# Antibody mutations against a Bacillaceae protein-glutamate methylesterase

Target methylesterase (residues unprefixed): MKINKKIICIGTSTGGPRALQTVLTQLPENLPAPIVIVQHMPPTFTKSLANRLDAICEIAVKEAEDGEELQNGVAYIAPGGKHLKVVEAGLRLVANITEEPTVNGHRPSVDVLFHSASLLDPYDKIAVIMTGMGADGAAGLIEMKQRGETHAIAEAEASCIVFGMPRAAVNTGMVDTIVELDQIASHILKYIG

Starting Fv (heavy H: and light L:, each numbered sequentially): VH: EVQLVESGGGLVQPDGSLRLSCAVSGYSISGGYEWNWIRQAPGKGLEWVASVFLADVTDYNPSVKGRITISRDDSKNTFYLQMNSLRAEDTAVYYCARNFFDKGLQAADVWGQGTLVTVSS VL: DIQLTQSPSSLSASVGDRVTITCRASQSISTSRKTSLNWYQQKPGKAPKLLIYAASILHSGVPSRFSGSGSGTDFTLTISSLQPEDFATYYCQQIRRLPPTFGQGTKVEIK

Predicted structure:
């Protein structure tokens, strides 16, 4: 029996910092996957968000650095003003930070992160889209589902500050699980196994 | 030198309202710290009331949720505690405090002098 | 909520004495990478002042006679040689889980 490595990919916008707090604080320090996160946010704020989350979570949380190997039990937040991609480098999974043009009006863009994750093999993916305006992440989710094993979670309308990005994800037909914010961590853990 | 100064305390009737202010000097309120209200009833210990991080990440002690709102105004470098439906048990000295974050650690490293709120019986 | 229980509630000691204050948490506030337990000193009529964070790290400017130790659920604050200015109430605080909570305090009186 082969057990693939796992990666958790999260996209958020308006209301995202509180959503991230709710989800990440419920994750155990021995989580057997890295987490990569796009929160639509300007450059100077993503370091502060990561520092706060690092202080209140069992997992480590940091702003992603270009070229670093991703580690289990660590969440990597895309730096504001830049894109975060995940890339295989030999047997390692590596963060790639780029300054390519905005996508869907955003840099970082959830679609950029999700597209890069769709190219990973042999990884099982968990894609999570939570509160935010717009539709960023929907196209990338389609790619992730089409290219490999992905479990897709969208935040339910009842808990969203803005039911835009999760609605767009649901409308793709690719979402497997729709749950309120306080249930998202338990569903991640259920799939991560 | 970072300083926090509370104002707006005083005597208020039960079921009344007050707004407390914490003016921050020597540091920008938007600079990545967590801003807190902590209270102390006369002769009693310390109780955390509420916090705000970034413009809109707020948390409240369950004992005050629904009656108290924390907010901030970056243009005035000030954060606030709006207290409604006040009860005798809300009588306390209210402190504002700043929490720093460092390598997964946090603590309140700067405190104001406190402002007394008295809810008359 | 995580409850913190301090012992003793009050004590009297002479200048030069070693003083130990304990703080017990109702559940663990440690992980493999951090311990979220802080100590504060409060003198009468004044705001609290941070002494120790992360159970054992001395805050800048705090005299070396203060030290903290412990992990999991059991923590101590030690004053190795009590000084007259150490008359105060001492509070432990956990900030592992919301809501952050404080111990009930330990009042230290100098004979």
């Amino acid at each position: 029996m082969k057990i693939n490595k796992k990666i958790i990919c999260i996209g958020t916008s308006t209301g995202g910092p509180r959503a991230l707090q709710t989800v990440l604080t419920q994750l155990p320090e021995n989580l057997p996957a890295p987490i990569v996160i796009v929160q639509h946010m300007p450059p100077t704020f993503t370091k502060s968000l990561a520092n706060r989350l690092d202080a209140i979570c069992e997992i480590a949380v940091k702003e992603a650095e270009d070229g670093e190997e991703l580690q289990n039990g660590v969440a990597y937040i895309a730096p504001g003003g830049k894109h975060l991609k995940v890339v295989e480098a030999g047997l390692r999974l590596v963060a790639n930070i780029t300054e390519e043009p905005t996508v869907n009006g955003h840099r970082p863009s959830v679609d950029v992160l999700f597209h890069s994750a769709s190219l990973l093999d042999p990884y099982d993916k968990i894609a999570v889209i939570m509160t935010g305006m717009g539709a960023d992440g929907a196209a990338g989710l389609i790619e992730m589902k089409q290219r490999g094993e992905t479990h897709a979670i969208a935040e339910a309308e009842a808990s969203c500050i803005v039911f835009g990005m999760p609605r767009a994800a649901v409308n793709t037909g690719m979402v497997d699980t729709i749950v309120e914010l306080d249930q998202i961590a338990s569903h991640i853990l259920k799939y991560i196994g | 030198e970072v300083q926090l100064v509370e104002s707006g305390g005083g005597l208020v009737q039960p079921d009344g309202s007050l707004r407390l202010s914490c003016a921050v000097s020597g540091y920008s309120i938007s600079g990545g710290y967590e801003w807190n209200w902590i209270r102390q009833a006369p002769g009693k210990g310390l109780e955390w009331v509420a916090s705000v991080f970034l413009a809109d990440v707020t948390d409240y002690n369950p004992s005050v949720k629904g009656r108290i709102t924390i907010s901030r105004d970056d243009s005035k470098n000030t954060f606030y505690l709006q207290m409604n439906s006040l009860r005798a048990e809300d009588t306390a000295v209210y402190y504002c405090a700043r929490n720093f974050f460092d390598k997964g650690l946090q603590a309140a490293d700067v405190w104001g002098q406190g402002t007394l709120v008295t809810v008359s019986s | 909520d995580i409850q913190l229980t301090q012992s003793p509630s009050s004590l009297s000691a002479s200048v030069g004495d070693r003083v130990t204050i304990t703080c017990r948490a109702s559940q663990s506030i440690s992980t493999s990478r951090k311990t979220s337990l802080n100590w504060y000193q409060q003198k009468p009529g004044k705001a609290p002042k941070l002494l120790i964070y992360a159970a054992s790290i001395l805050h800048s400017g705090v005299p070396s006679r203060f030290s903290g130790s412990g992990s999991g659920t059991d923590f101590t604050l030690t004053i190795s040689s009590l000084q007259p200015e150490d008359f105060a109430t001492y509070y432990c605080q956990q900030i592992r889980r919301l809501p952050p909570t404080f111990g009930q305090g330990t009042k230290v009186e100098i004979k």

All structures and binding effects here are computed, not measured.

## H:G32N and H:F101L

Q: H:Gly32 grazes Ser48, while H:Phe101 in CDR-H3 rests against helical Asn51, Arg52 and Ala55. Do H:G32N and H:F101L improve or worsen predicted binding?

A: They worsen it. Asparagine settles against Ser48, but leucine reaches only Arg52, and L:Lys34 loses its hydrogen bond to the Cys57 backbone. Leucine may cover the helix less well than a flat ring.

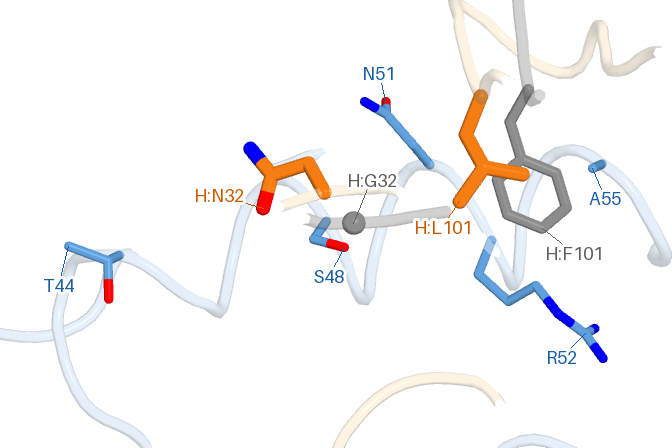
H:F101L and H:G32N near Ser48, Asn51, Arg52 and Ala55, with old side chains gray, new ones orange and target residues blue. These views use one predicted model apiece and draw its polar contacts as dashes; only those that persist from model to model count as bonds in the text.

## H:F53W and L:R96I

Q: H:Phe53 in CDR-H2 lies against Ser48, Leu49 and Arg52; L:Arg96 in CDR-L3 salt-bridges Glu58. Do H:F53W and L:R96I leave binding intact?

A: No, predicted binding falls sharply. Tryptophan hydrogen-bonds to Gln21 and trades Ser48 for Leu53, while isoleucine merely brushes Ile56. The larger ring may fit poorly, though the lost salt bridge could contribute.

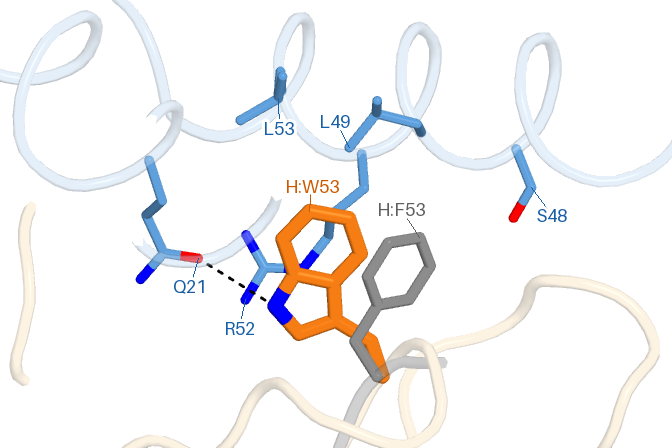
H:F53W with Gln21, Ser48, Leu49, Arg52 and Leu53.

## H:T58W and H:F101D

Q: The H:Thr58 backbone hydrogen-bonds to Arg18, and H:Phe101 covers the helix. Do H:T58W and H:F101D improve complementarity?

A: No, modelled binding is much worse. Tryptophan keeps the backbone bond, but aspartate engages only Asn51. H:Leu54 shifts from Pro17 to Met41 and Phe45, and the backbone bonds of H:Gly104 and L:Ser32 disappear. Losing the ring may unsettle the whole interface.

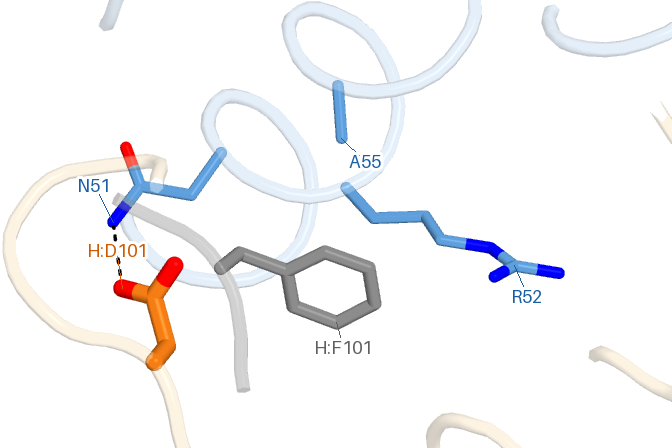
H:F101D with Asn51, Arg52 and Ala55.

## H:D56Q and L:R33N

Q: H:Asp56 has no lasting contact. L:Arg33 in CDR-L1 salt-bridges Asp54, touches Ala60 and hydrogen-bonds to the backbone of Asp54, Cys57, Glu58 and Ile59. Is binding enhanced by H:D56Q with L:R33N?

A: No, it is predicted to be greatly diminished, with no reliable bound arrangement. Asparagine lacks arginine's reach and charge, a plausible but unisolated cause.

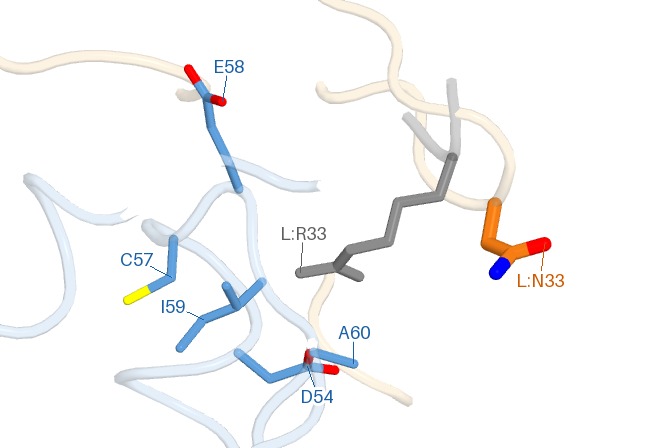
L:R33N with Asp54, Cys57, Glu58, Ile59 and Ala60.

## H:D59E and H:G104F

Q: H:Asp59 hydrogen-bonds to Gln21 and salt-bridges Arg52; the H:Gly104 backbone bonds to Asp54. Do H:D59E and H:G104F improve or worsen predicted binding?

A: They worsen it greatly, leaving the docking uncertain. Glutamate may overshoot its partners, or the added ring may strain CDR-H3.

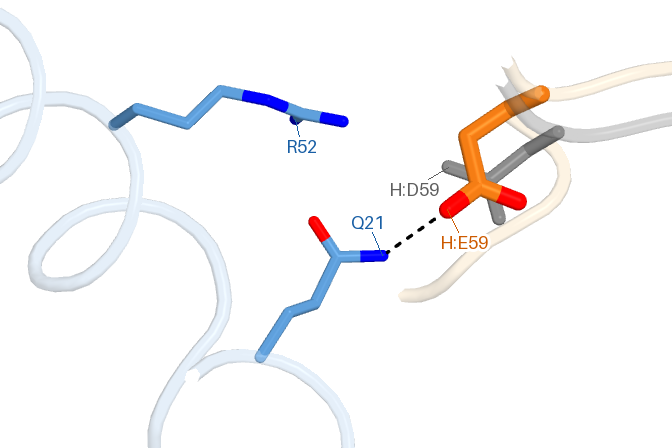
H:D59E with Gln21 and Arg52.

## H:F53Y and H:D56Q

Q: H:Phe53 meets Ser48, Leu49 and Arg52, while H:Asp56 has no regular partner. Do H:F53Y and H:D56Q leave binding intact?

A: No, computed binding is severely impaired, and no convincing complex emerges. Like tryptophan, tyrosine may be too large here, but H:D56Q has now accompanied a steep loss twice.

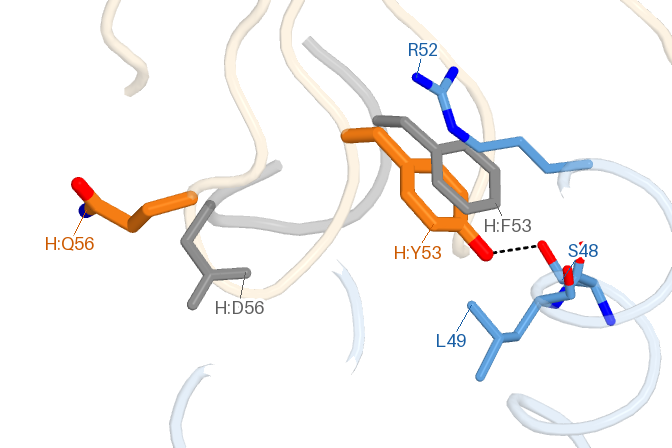
H:F53Y and H:D56Q with Ser48, Leu49 and Arg52.

## H:E34L and H:K103G

Q: H:Glu34 in CDR-H1 salt-bridges Arg52, and H:Lys103 skims Asp54. Do H:E34L and H:K103G improve complementarity?

A: No, predicted binding worsens. Leucine touches Arg52 without balancing its charge, a likely cost, and glycine only grazes Asn51 and Asp54. L:Arg33 and L:Lys34 also lose bonds to the Cys57 and Ala55 backbone, respectively.

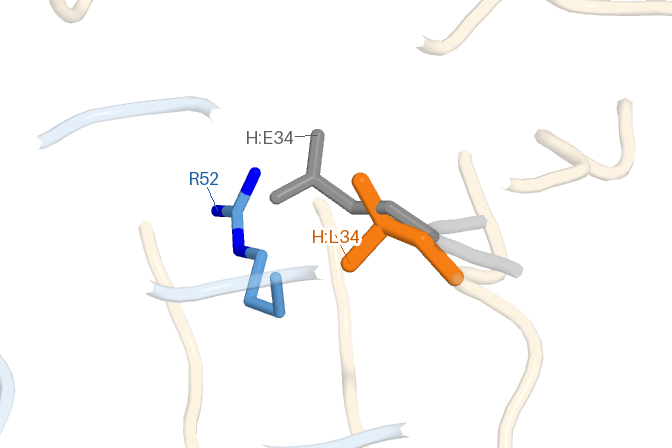
H:E34L with Arg52.

## L:S32K and L:R96N

Q: L:Ser32 hydrogen-bonds to loop residue Glu29 through backbone and side chain; L:Arg96 pairs with Glu58. Is binding enhanced by L:S32K with L:R96N?

A: No, the prediction is essentially unaltered, so the reference stays. Lysine keeps the backbone bond and leans on Glu29, while asparagine just reaches Ile56. The Glu58 salt bridge seems dispensable, unless lysine compensates.

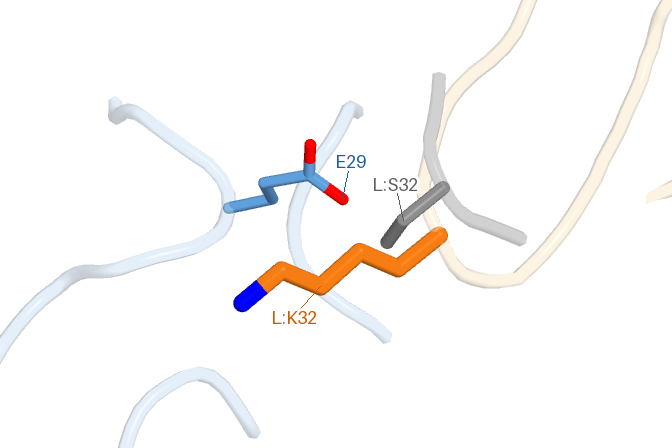
L:S32K with Glu29.

## H:E34A and H:F101L

Q: H:Glu34 pairs with Arg52, which H:Phe101 also covers. Do H:E34A and H:F101L improve or worsen predicted binding?

A: They worsen it markedly, and the binder cannot be placed reliably. Removing both an acid and a ring around Arg52 probably weakens a central anchor.

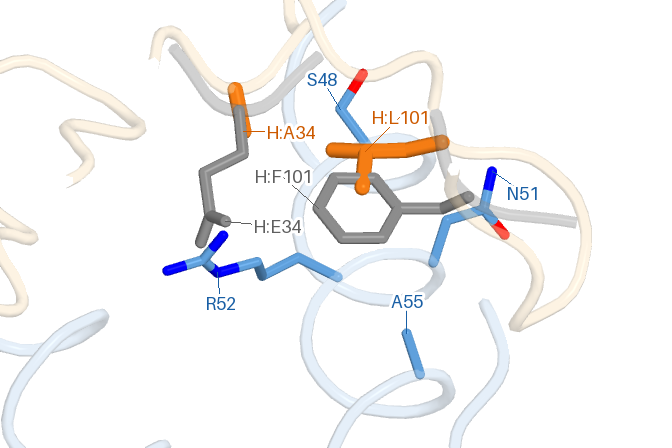
H:F101L and H:E34A with Ser48, Asn51, Arg52 and Ala55.

## H:D56S and H:G104V

Q: H:Asp56 makes no persistent contact, whereas the H:Gly104 backbone bonds to Asp54. Do H:D56S and H:G104V leave binding intact?

A: No, predicted binding drops steeply, without a dependable binding mode. Branched valine may disfavor a bend that glycine allows, or the aspartate may help shape CDR-H2.

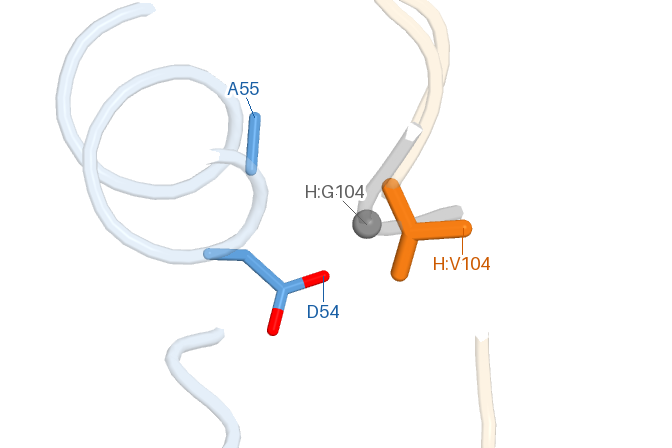
H:G104V with Asp54 and Ala55.

## L:I29V and L:P100G

Q: Neither L:Ile29 in CDR-L1 nor L:Pro100 in CDR-L3 consistently touches the target. Do L:I29V and L:P100G improve complementarity?

A: Predicted binding improves, and this variant becomes the reference. Neither new residue engages the target, so contacts do not explain the gain; the loops may settle more easily.

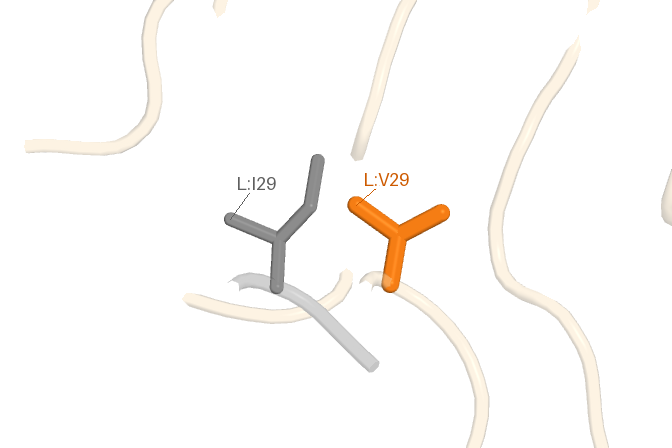
L:I29V, with no target residue close enough to draw.

## H:F101I and H:G104R

Q: H:Phe101 spans Asn51, Arg52 and Ala55, beside the H:Gly104 bond to Asp54. Is binding enhanced by H:F101I with H:G104R?

A: No, computed binding is far weaker and its geometry uncertain. Arginine could in principle pair with Asp54, but losing the ring and the flexible glycine may disrupt CDR-H3.

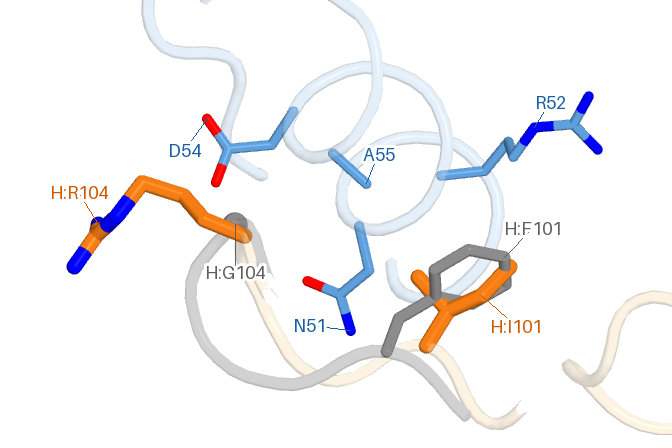
H:F101I and H:G104R with Asn51, Arg52, Asp54 and Ala55.

## H:F101I and L:R96T

Q: H:Phe101 lies along the helix, and L:Arg96 salt-bridges Glu58. Do H:F101I and L:R96T improve or worsen predicted binding?

A: They worsen it considerably. Isoleucine retains Asn51 and Arg52 but misses Ala55. Threonine grazes Ile56, which L:Leu98 now contacts. Since an earlier variant tolerated losing L:Arg96, the missing ring is the likelier cause.

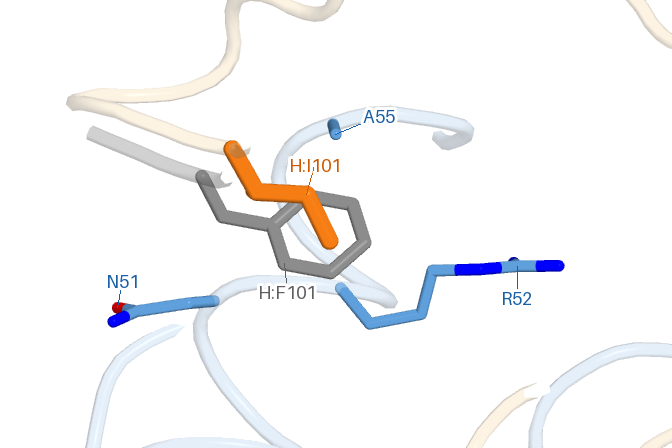
H:F101I with Asn51, Arg52 and Ala55.

## H:L54G and H:V57S

Q: In CDR-H2, H:Leu54 and H:Val57 rest on Pro17, the valine also meeting Arg18. Do H:L54G and H:V57S leave binding intact?

A: No, modelled binding suffers badly. Glycine loses contact, and serine only skims Pro17, Arg18, Gln21 and Arg52. Proline's nonpolar ring probably needs hydrophobic cover.

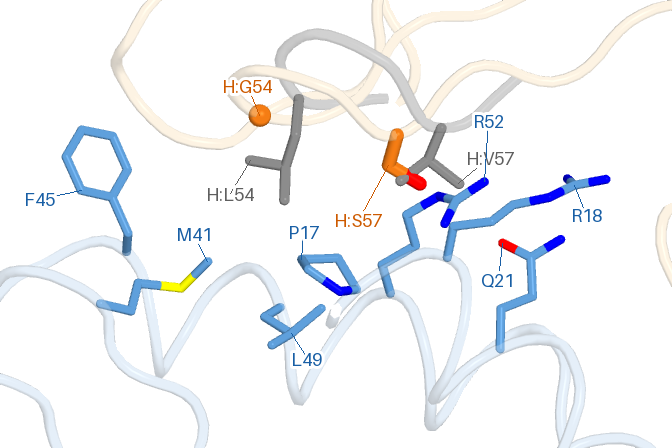
H:V57S and H:L54G with Pro17, Arg18, Gln21 and Arg52.

## H:L105K and H:A107G

Q: In CDR-H3, H:Leu105 brushes Ala55 and H:Ala107 has no stable contact. Do H:L105K and H:A107G improve complementarity?

A: Predicted binding improves, and both mutations join the reference. Contacts are unchanged and offer no explanation. Lysine may suit solvent exposure, or glycine may relax the loop.

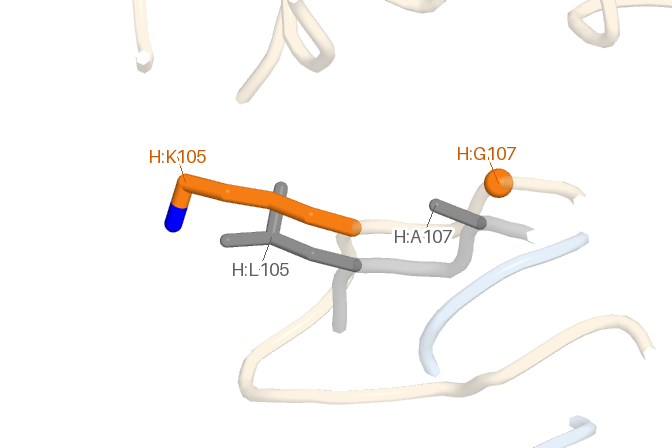
H:L105K and H:A107G, with no target residue close enough to draw.

## L:S36D and L:I95V

Q: L:Ser36 in CDR-L1 and L:Ile95 in CDR-L3 lack regular target partners. Is binding enhanced by L:S36D with L:I95V?

A: Yes, it is predicted to be enhanced, and both are carried forward. Aspartate lightly touches Ala55, while valine stays clear. L:Arg96 exchanges its Glu58 salt bridge for a hydrogen bond to the Ile56 backbone, suggesting an indirect benefit through loop positioning.

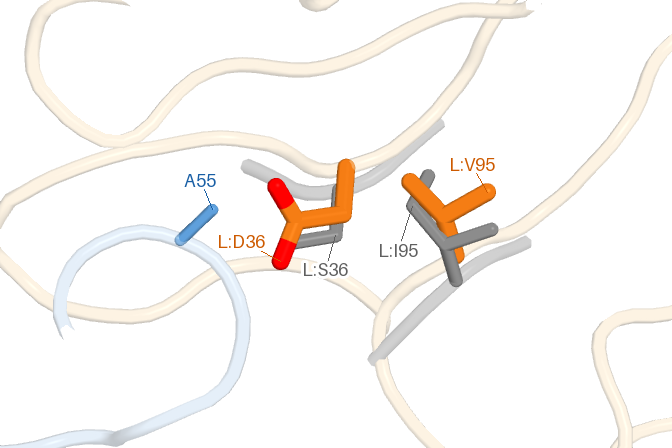
L:S36D and L:I95V with Ala55.

## H:G104F and H:Q106M

Q: The H:Gly104 backbone bonds to Asp54, and H:Gln106 sits against Ala55. Do H:G104F and H:Q106M improve or worsen predicted binding?

A: They worsen it greatly. Phenylalanine keeps the bond and leans on Asp54, methionine retains Ala55, and L:Arg96 gains a bond to the Cys57 backbone. These contacts do not explain the loss; loop strain might, as with the other H:Gly104 replacements.

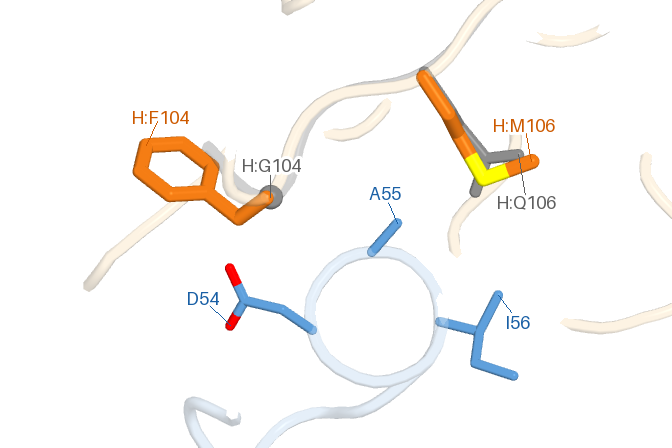
H:G104F and H:Q106M with Asp54, Ala55 and Ile56.

## What the predictions favor

The best design carries L:I29V, L:P100G, H:L105K, H:A107G, L:S36D and L:I95V. It has a confidently modelled interface and is predicted to bind far better than the start.

Final sequence: VH: EVQLVESGGGLVQPDGSLRLSCAVSGYSISGGYEWNWIRQAPGKGLEWVASVFLADVTDYNPSVKGRITISRDDSKNTFYLQMNSLRAEDTAVYYCARNFFDKGKQGADVWGQGTLVTVSS VL: DIQLTQSPSSLSASVGDRVTITCRASQSVSTSRKTDLNWYQQKPGKAPKLLIYAASILHSGVPSRFSGSGSGTDFTLTISSLQPEDFATYYCQQVRRLPGTFGQGTKVEIK

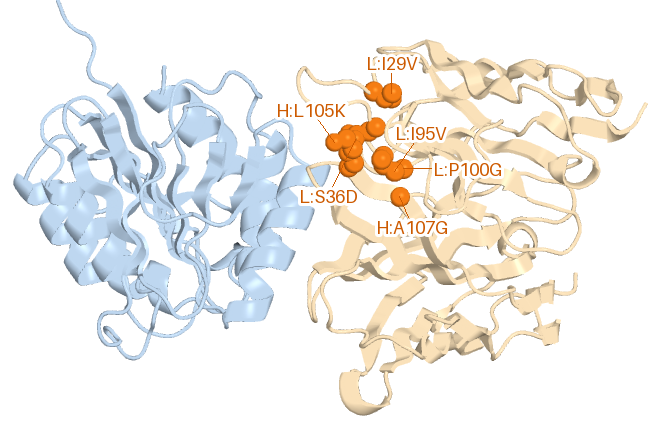
The whole final complex, with the target pale blue, the binder pale orange and changed side chains as orange spheres.

Because mutations come in pairs, individual preferences remain inferences. The predictions favor surrounding Arg52 with acids at H:34 and H:59 and phenylalanines at H:53 and H:101. Pro17 suits hydrophobic cover from H:Leu54 and H:Val57. The helix end and following loop, Asp54 to Ile59, offer backbone hydrogen bonds to long, basic side chains: L:Arg33, which also salt-bridges Asp54, L:Lys34 and L:Arg96. A salt bridge to Glu58 appears optional.

The predictions disfavor enlarging H:Phe53, replacing H:Phe101, removing the H:Glu34 charge or adding a side chain at H:Gly104. H:Asp56 also merits caution despite lacking steady contacts. The modelled gains come from keeping the main contacts and adjusting nearby loop residues that scarcely touch the target, mostly toward smaller or more polar side chains.